User: The target is a bacterial Fic/DOC family protein.

Target sequence: MNHFRAFDFILQNYAQSLNEKIIKHLHKILKTNTTDADLDWFNVGEYKALANTIGDKENSPPDKVTSDMEKLIDDYLMLSKYDFHTLLKFHVDFEAIHPFQDGNGRVGRLLLFKECLNHGIIPFIIDNDHKQFYSRGLREIYRESGYLTDTCLSAQDKYTAYCKHFVKDFR

Starting minibinder: QPSKYVRLFAELRNLMKELEGMDEEEKVKAIREFIREVGSFGPDDIKEEDVEKLMEILDELKEFFQ

Co-folded model of the target and the binder:
């Protein structure tokens, strides 16, 4: 079985404009082979059916998810400039909506990876060393935006260094 | 059209496919060949630590995408 369908999908579709179909498809890829897929209330590849709470943060209730996601995507697609900060803003807003019953963090990070590729920005991965700061950064984004920003920049610097080491003429 | 990042990650994905089913000695050999092709490394310029760094990248990609 191909355990890297999300990677293949992103490499094949990175240049497609972000849309609801792509977002739901990534969730479908991630969750089809999990025990969650066997639960009637867990909507693989569809937005959440039941209210959920992650930590102390409020997120969109199920009956608002579709409209909130539509507005997020429309606002994102209307941007005149795409850089590290606008991509990270989208990521924060996506996680705040929390559109799926589970798997929001992974879908959000996959979308961020895809959009980095789409806009010529070096992608990055939140490894175990960064996970604690990343999670805190999301929880505290409105009080202290520096935690998330610094963590993601640090993770990006790691991948920049890898590219410089292996790829001649990399800048 | 594709950025250099898209091309790099596509090459890394191809390497991940190649490495499936290989033992450790086969993996090291394939990784040395990859490093030589992607960079301008001569055969004697590739150090053990270069192989280790690339294996680290591959492990992170596997965890992220699986």
């Amino acid at each position: 079985m191909n355990h890297f369908r999300a990677f293949d999908f992103i490499l094949q579709n990175y240049a497609q404009s972000l849309n609801e179909k792509i977002i739901k498809h990534l969730h479908k890829i991630l969750k089809t082979n999990t025990t969650d897929a066997d639960l009637d209330w867990f909507n693989v590849g569809e937005y959440k059916a039941l209210a959920n709470t992650i930590g102390d943060k409020e997120n969109s209730p199920p009956d608002k998810v579709t409209s909130d996601m539509e507005k997020l995507i429309d606002d994102y697609l209307m941007l005149s400039k795409y850089d590290f900060h606008t991509l990270l803003k989208f990521h924060v807003d996506f996680e705040a909506i929390h559109p799926f019953q589970d798997g929001n963090g992974r879908v959000g990070r996959l979308l961020l990876f895809k959009e980095c590729l789409n806009h010529g920005i070096i992608p990055f991965i939140i490894d175990n060393d960064h996970k604690q700061f990343y999670s805190r950064g999301l929880r505290e984004i409105y009080r202290e935006s520096g935690y998330l920003t610094d963590t993601c920049l640090s993770a990006q610097d790691k991948y920049t260094a890898y590219c410089k080491h292996f790829v001649k003429d990399f800048r | 059209q594709p950025s250099k990042y898209v091309r790099l990650f596509a090459e890394l994905r191809n390497l991940m496919k190649e490495l499936e089913g290989m033992d450790e000695e086969e993996k090291v050999k394939a990784i040395r060949e990859f490093i030589r092709e992607v960079g301008s490394f001569g055969p004697d310029d590739i150090k053990e630590e270069d192989v280790e760094k690339l294996m680290e990248i591959l492990d992170e990609l596997k965890e992220f995408f699986q």

All structures and binding effects here are computed rather than measured, and may be mistaken.

Is the binder variant F9Y/L54K/K62M/F65L a predicted improvement or a regression? On the target, F9 touches F7, F113, P123 and Y159; L54 grazes F166; K62 meets F4; and F65 sits against A6, F7, L110 and F113.

Reply: A large predicted regression, so the starting design remains the parent. The variant cannot be placed reliably on the target, leaving no new contacts to explain the loss.

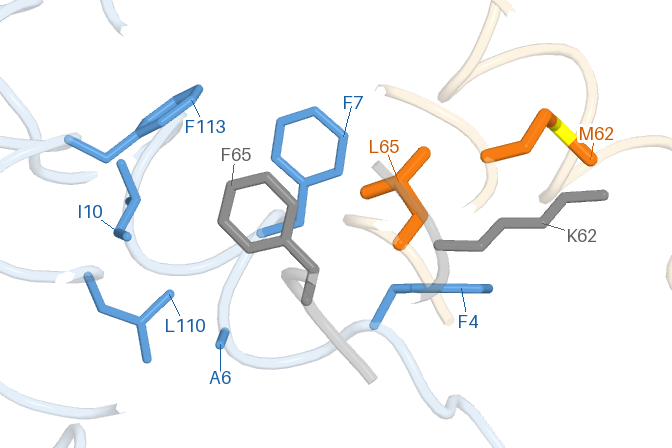
F65L and K62M, overlaid on the parent's pose near target F4, F7 and F113, with old side chains gray, new ones orange and target residues blue. Here and below, any dashes link polar atoms that lie close in one sampled model; some don't hold up in repeat predictions, and the text doesn't count them.

User: Rate L8F/K17Y/F41W: helps, hurts, or neutral? Binder L8 touches target V167, while K17 only grazes D8, and F41 skims H165 and F166.

Reply: It is predicted to help, and becomes the parent. F8 reaches target C163 as well as V167, and W41 rests on H165. Y17 lies against target N2, F4 and D8, hydrogen bonding to D8 and the F4 backbone. The larger aromatics probably fill underused space, though their contributions cannot be separated.

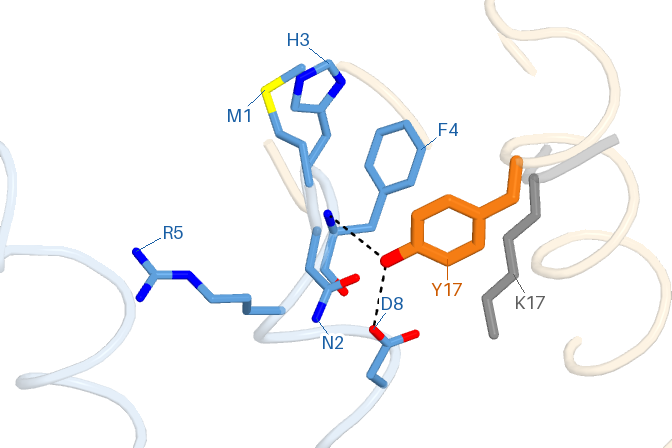
K17Y beside target N2, F4 and D8.

User: Is binding impaired by K4I/R13Q/D50E? Binder K4 touches target D169 and F170, R13 lies on F7 and L11 and pairs with D8, and D50 hydrogen bonds to H165.

Reply: Yes, predicted binding is impaired. I4 adds target V167 and E50 keeps the H165 bond, but Q13 retains only F7. Losing the salt bridge to D8 is a plausible cause.

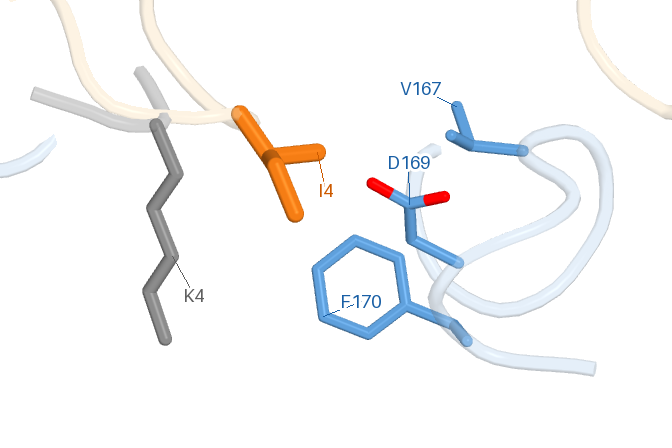
K4I beside target V167, D169 and F170.

User: Is R13Q/E20R/D50L/E60R an improvement or a regression? Binder R13 pairs with target D8, E20 bonds to H3, and D50 to H165. E60 pairs with target K158 and bonds to Y159, close to D127.

Reply: A large predicted regression, with no dependable pose. Changing so many polar partners while adding positive charge may be responsible, but there are no contacts to check.

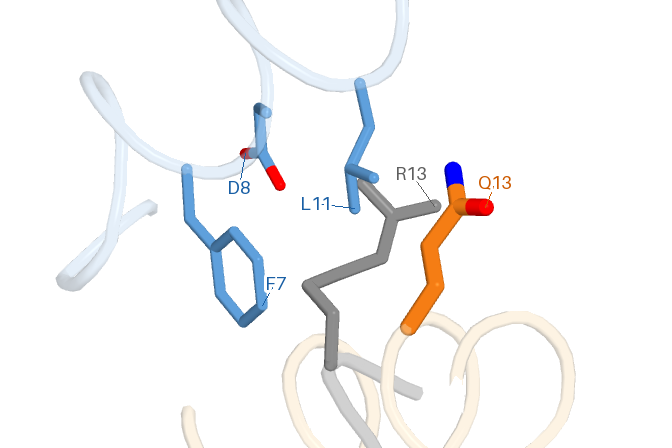
R13Q, overlaid on the parent's pose, near target F7, D8 and L11.

User: How does R13I/Y17W/S40E rate? Binder R13 and Y17 both engage target D8, and S40 brushes K168.

Reply: It hurts badly in the prediction, and the binder shifts. I13 keeps only target F7 and W17 only F4, so neither holds D8. E40 also approaches the target's acidic D169. Lost polar bonds and new repulsion could both contribute.

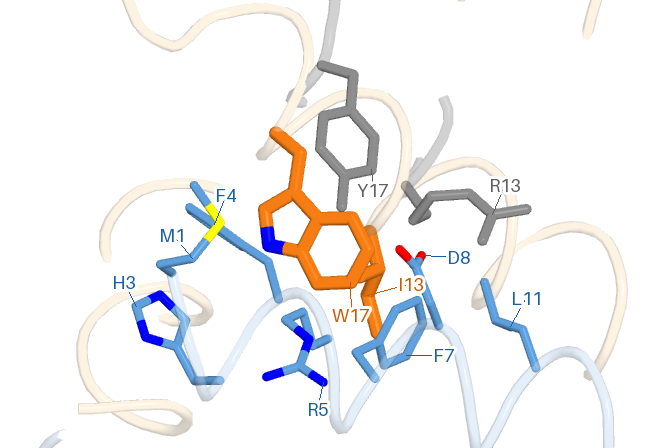
Y17W and R13I near target F4, F7, D8 and L11.

User: Does Y5I/F9L/L61F/Q66Y impair binding? Binder Y5 touches target G120, I121, I122 and F170, F9 sits among F7, F113, P123 and Y159, L61 meets I125, and Q66 contacts F4 and R106.

Reply: No, predicted binding is preserved, and the parent stays. I5 touches target I122, P123 and F170, and Y66 keeps the backbone bond to R106. L9 trades target P123 and Y159 for L117, while F61 adds F7, F113 and Y159. The new ring may compensate for the lost one.

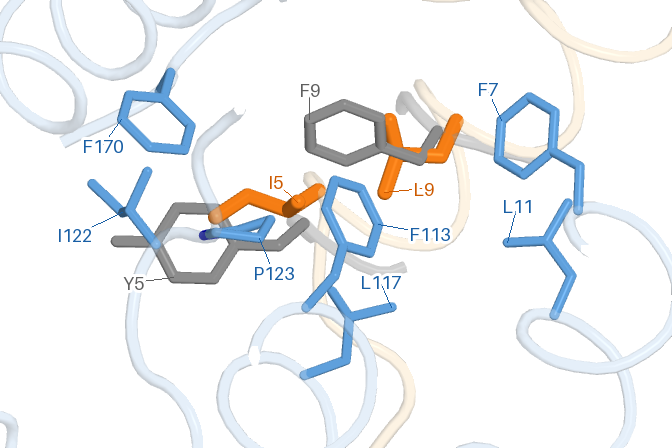
F9L and Y5I among target F7, F113, L117, P123 and F170.

User: Is E20D/D50F/L54I/F65L an improvement or a regression? Binder E20 and D50 bond to target H3 and H165, L54 touches F166, and F65 covers A6, F7, L110 and F113.

Reply: A predicted regression. I54 keeps target F166, but both histidine hydrogen bonds disappear. L65 gains a backbone bond to target F7 yet loses A6 and L110, suggesting that leucine underfills this hydrophobic patch.

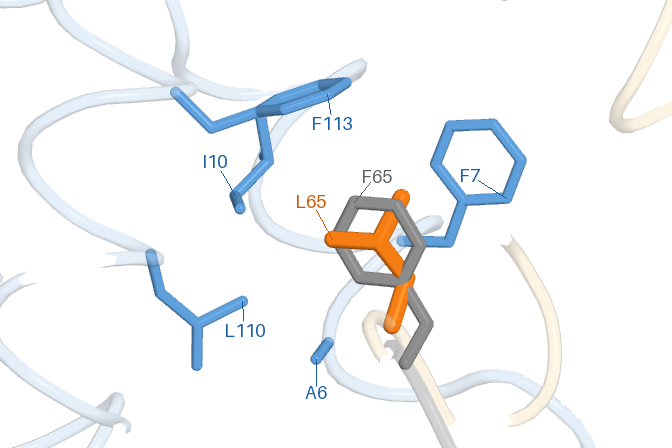
F65L near target A6, F7, L110 and F113.

User: Rate R7K/I35Q/K53L/E60K: helps, hurts, or neutral? Binder R7 pairs with target D169, I35 and K53 touch F166, and E60 engages K158 and Y159.

Reply: It is expected to hurt. L53 keeps its contacts, but K7 lets go of target D169 and Q35 hardly reaches F166. K60 pairs with target D127 while facing the positive K158 and losing the Y159 bond, possibly a poor exchange.

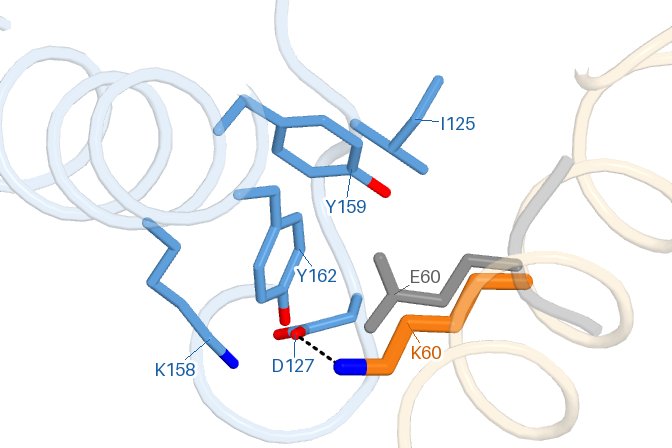
E60K near target D127, K158 and Y159.

User: Is binding impaired by P2E/K4F/F65H? Binder P2 skims target Y14, K4 touches D169 and F170, and F65 occupies the patch around L110.

Reply: Yes, severely, according to the prediction. E2 remains peripheral, and the binder's F4 meets target V167 and F170. H65 keeps phenylalanine's neighbors, so contacts alone explain little, though burying a polar ring may be costly. Binder Y17 also loses its bond to the target backbone.

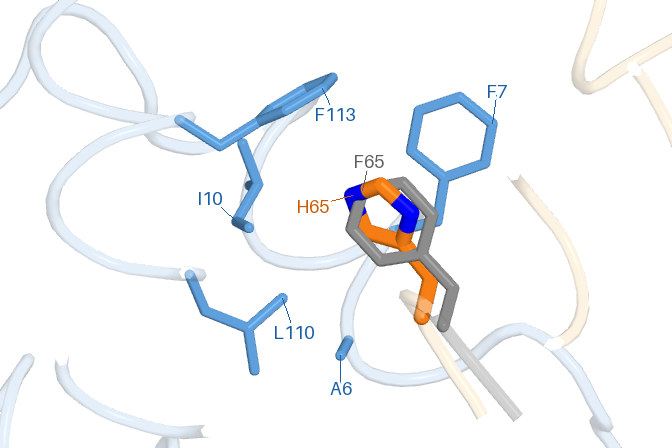
F65H among target A6, F7, L110 and F113.

User: Is G39E/K53L/F65K an improvement or a regression? The backbone of binder G39 bonds to target F166 and R171, K53 touches Y162 and F166, and F65 fills its hydrophobic patch.

Reply: A large computed regression. E39 loses both backbone bonds, L53 keeps only target Y162, and K65 finds no stable partner. A charge probably suits that patch poorly, and glycine may permit a closer backbone approach.

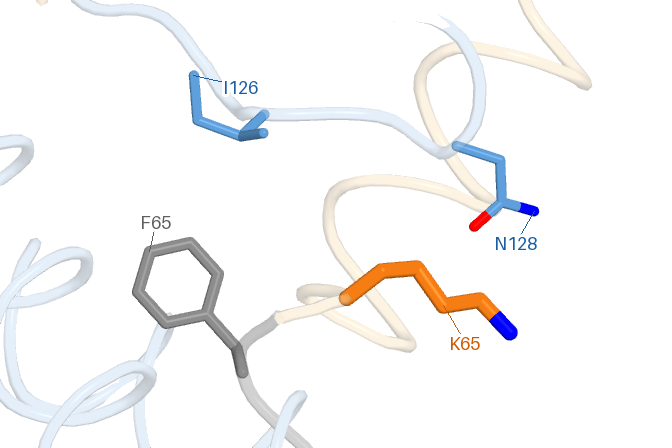
F65K near target I126 and N128, with the parent overlaid on the new pose.

User: How would you rate K4E/E20R/G39L/E60R? Binder K4 touches target D169 and F170, E20 bonds to H3, G39 to F166 and R171, and E60 to K158 and Y159.

Reply: It hurts predicted binding greatly. E4 nearly disengages, R20 moves to target M1 and F4, and L39 touches F166 without the backbone bonds. R60 pairs with target D127 and D129 but sits near K158. Binder Y17 also loses both hydrogen bonds, so the damage may be widely spread.

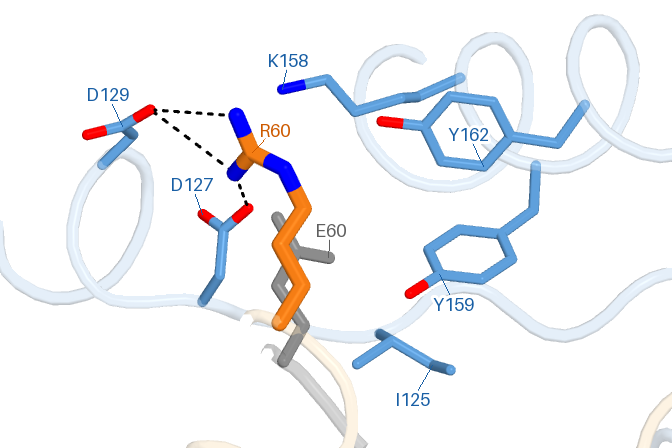
E60R near target D127, D129, K158 and Y159.

User: Is binding impaired by Y5V/E20Q/K53M/F64E? Binder Y5 lies along target G120 to I122 and F170, E20 bonds to H3, K53 touches Y162 and F166, and F64 meets R109, L110, F113 and I125.

Reply: Not at all; predicted binding is enhanced, and this becomes the parent. V5 touches target P123 and F170, Q20 loses the H3 bond, and M53 adds H165. E64 keeps target I125, forms a salt bridge with R109 and bonds through its backbone to R106. Charge pairing and repacking may share the credit.

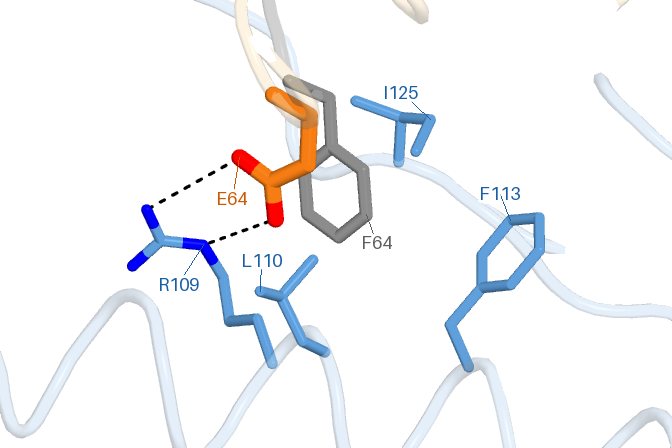
F64E near target R109, L110, F113 and I125.

User: Is D50E/M53N/E60G an improvement or a regression? Binder D50 bonds to target H165, M53 covers Y162, H165 and F166, and E60 contacts I125, D127, K158 and Y159.

Reply: A large predicted regression. E50 and N53 contact only target Y162, and G60 merely brushes I125. Relieving repulsion from D127 apparently cannot offset the lost bonds and packing.

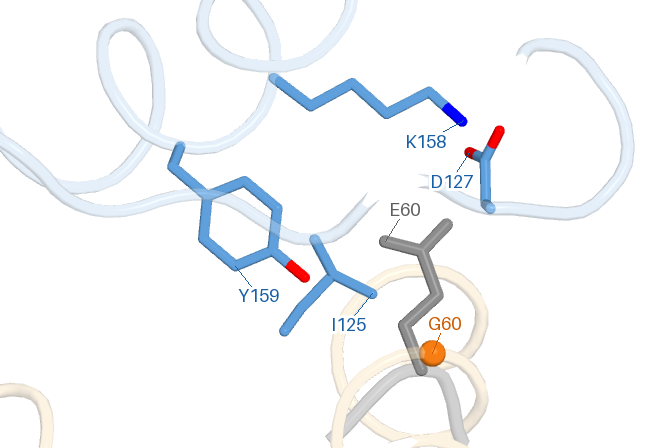
E60G near target I125, D127, K158 and Y159.

User: Rate F8L/Q20E/E64K: helps, hurts, or neutral? Binder F8 spans target C163, F166 and V167, Q20 grazes N2 and F4, and E64 pairs with R109.

Reply: It hurts sharply, as modelled. E20 recovers the bond to target H3, but L8 keeps only V167, and K64 puts a positive charge beside R109. Reduced packing and repulsion are both likely costs.

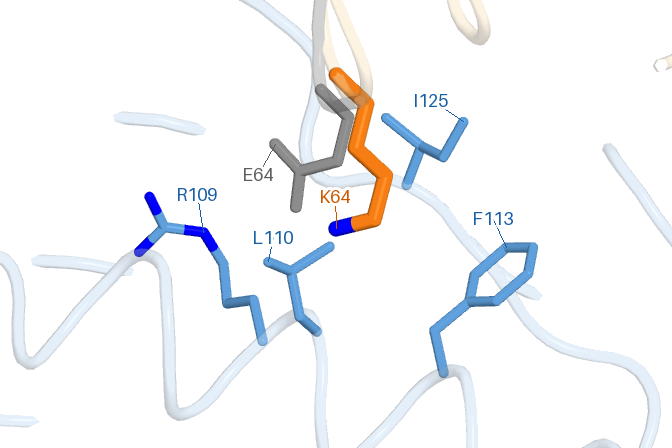
E64K beside target R109, F113 and I125.

User: Does Q20M/I57M/K62E/E64V impair binding? Binder Q20 skims target N2 and F4, I57 touches Y162 and F166, K62 meets F4, and E64 engages R106, R109 and I125.

Reply: No, it is predicted to be preserved, and the parent stays. M20 touches target H3, M57 meets Y159 and Y162, and E62 keeps F4. V64 retains only target I125, so the R109 salt bridge seems dispensable, unless the other substitutions compensate.

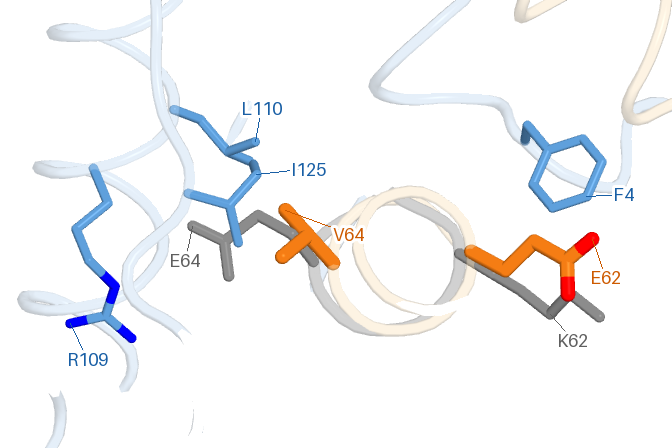
E64V and K62E near target F4, R109 and I125.

User: Is V6I/D50F/E60R an improvement or a regression? Binder V6 touches target Y14 and L117, D50 bonds to H165, and E60 to K158 and Y159.

Reply: A large regression in predicted binding. I6 keeps the same partners, but F50 just rests on target F166 and R60 on D127. The missing polar bonds are the likeliest explanation.

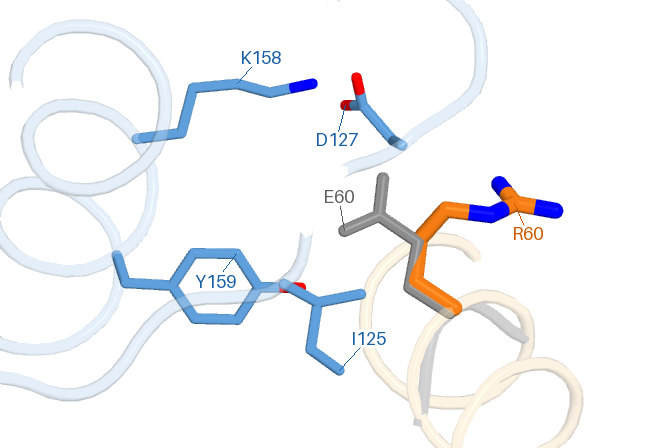
E60R beside target I125, D127, K158 and Y159.

User: How does V5A/F8M/L54F rate? Binder V5 touches target P123 and F170, F8 covers C163, F166 and V167, and L54 meets F166.

Reply: It is predicted to hurt. A5 makes only glancing contact, M8 trades target V167 for Y162, and F54 also turns to Y162. Binder K4 shifts its bonds away from target K168 and D169, suggesting a looser hold on that loop.

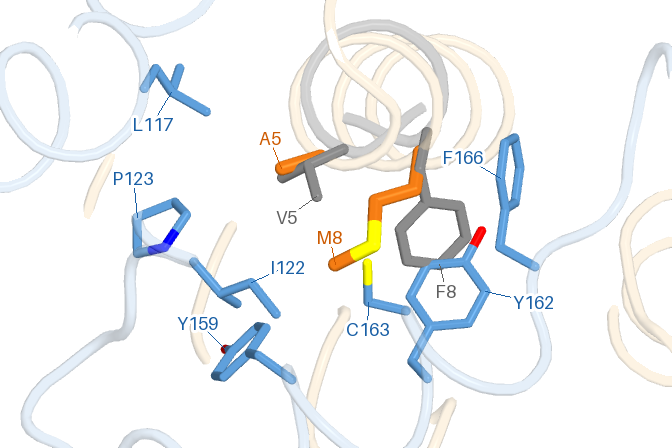
F8M and V5A near target P123, Y162, C163 and F166.

User: Is binding impaired by K4P/F8L/E48K/L54M? Binder K4 bonds to the backbone of target K168 and D169, F8 spans C163, F166 and V167, E48 has no lasting contact, and L54 touches F166.

Reply: Yes, computed binding is impaired. K48 stays free and M54 keeps target F166, but P4 loses contact and L8 reaches only V167. Removing lysine's hydrogen bond donor and the broad ring probably accounts for it.

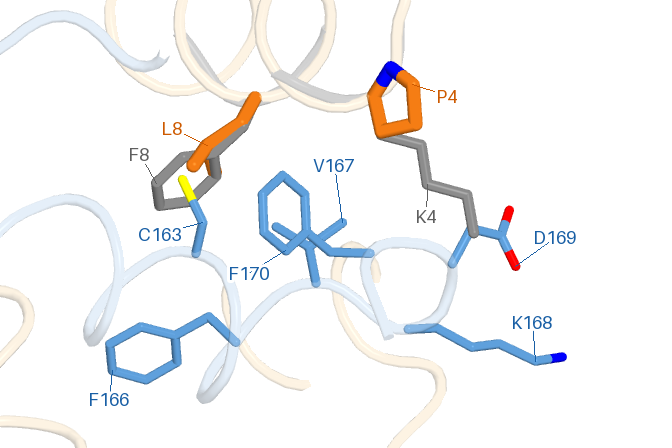
K4P and F8L near target C163, V167, K168 and D169.

User: Which design is best overall?

Reply: The predictions favor the one combining L8F/K17Y/F41W with Y5V/E20Q/K53M/F64E.

Its sequence: QPSKVVRFFAELRNLMYELQGMDEEEKVKAIREFIREVGSWGPDDIKEEDVEMLMEILDELKEEFQ

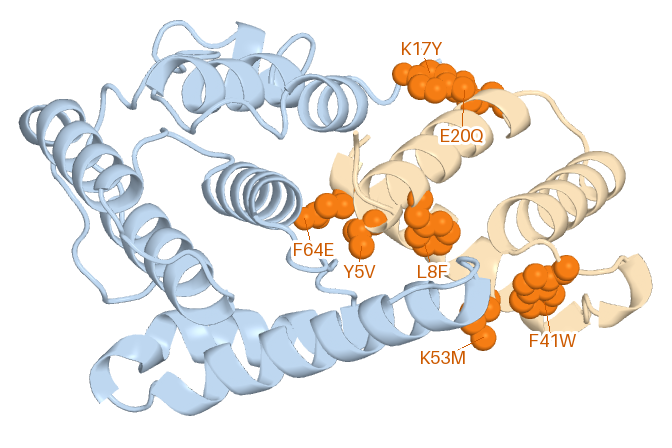
The whole final complex, with the target pale blue, the binder pale orange and side chains that differ from the start as orange spheres.

User: What does this target want from a binder?

Reply: Substitutions always come in groups here, so individual preferences are inferred. The predictions favor hydrophobic coverage around target F7 and F113, using binder F65 and a ring at position 9 or perhaps 61. They also favor binder F8, W41 and M53 against the target stretch from Y162 to V167.

Around that packing, they favor specific polar partners: binder R13 and Y17 for target D8, E60 for K158 and Y159, D50 for H165, and K4 and G39 for the backbone from F166 to D169. Binder position 64 accepts glutamate or valine, and position 20 seems fairly tolerant.

They disfavor smaller or polar replacements for binder F65, leucine or methionine in place of F8, positive charge at 60 or 64, bulk at 39, and giving up the bonds to target D8.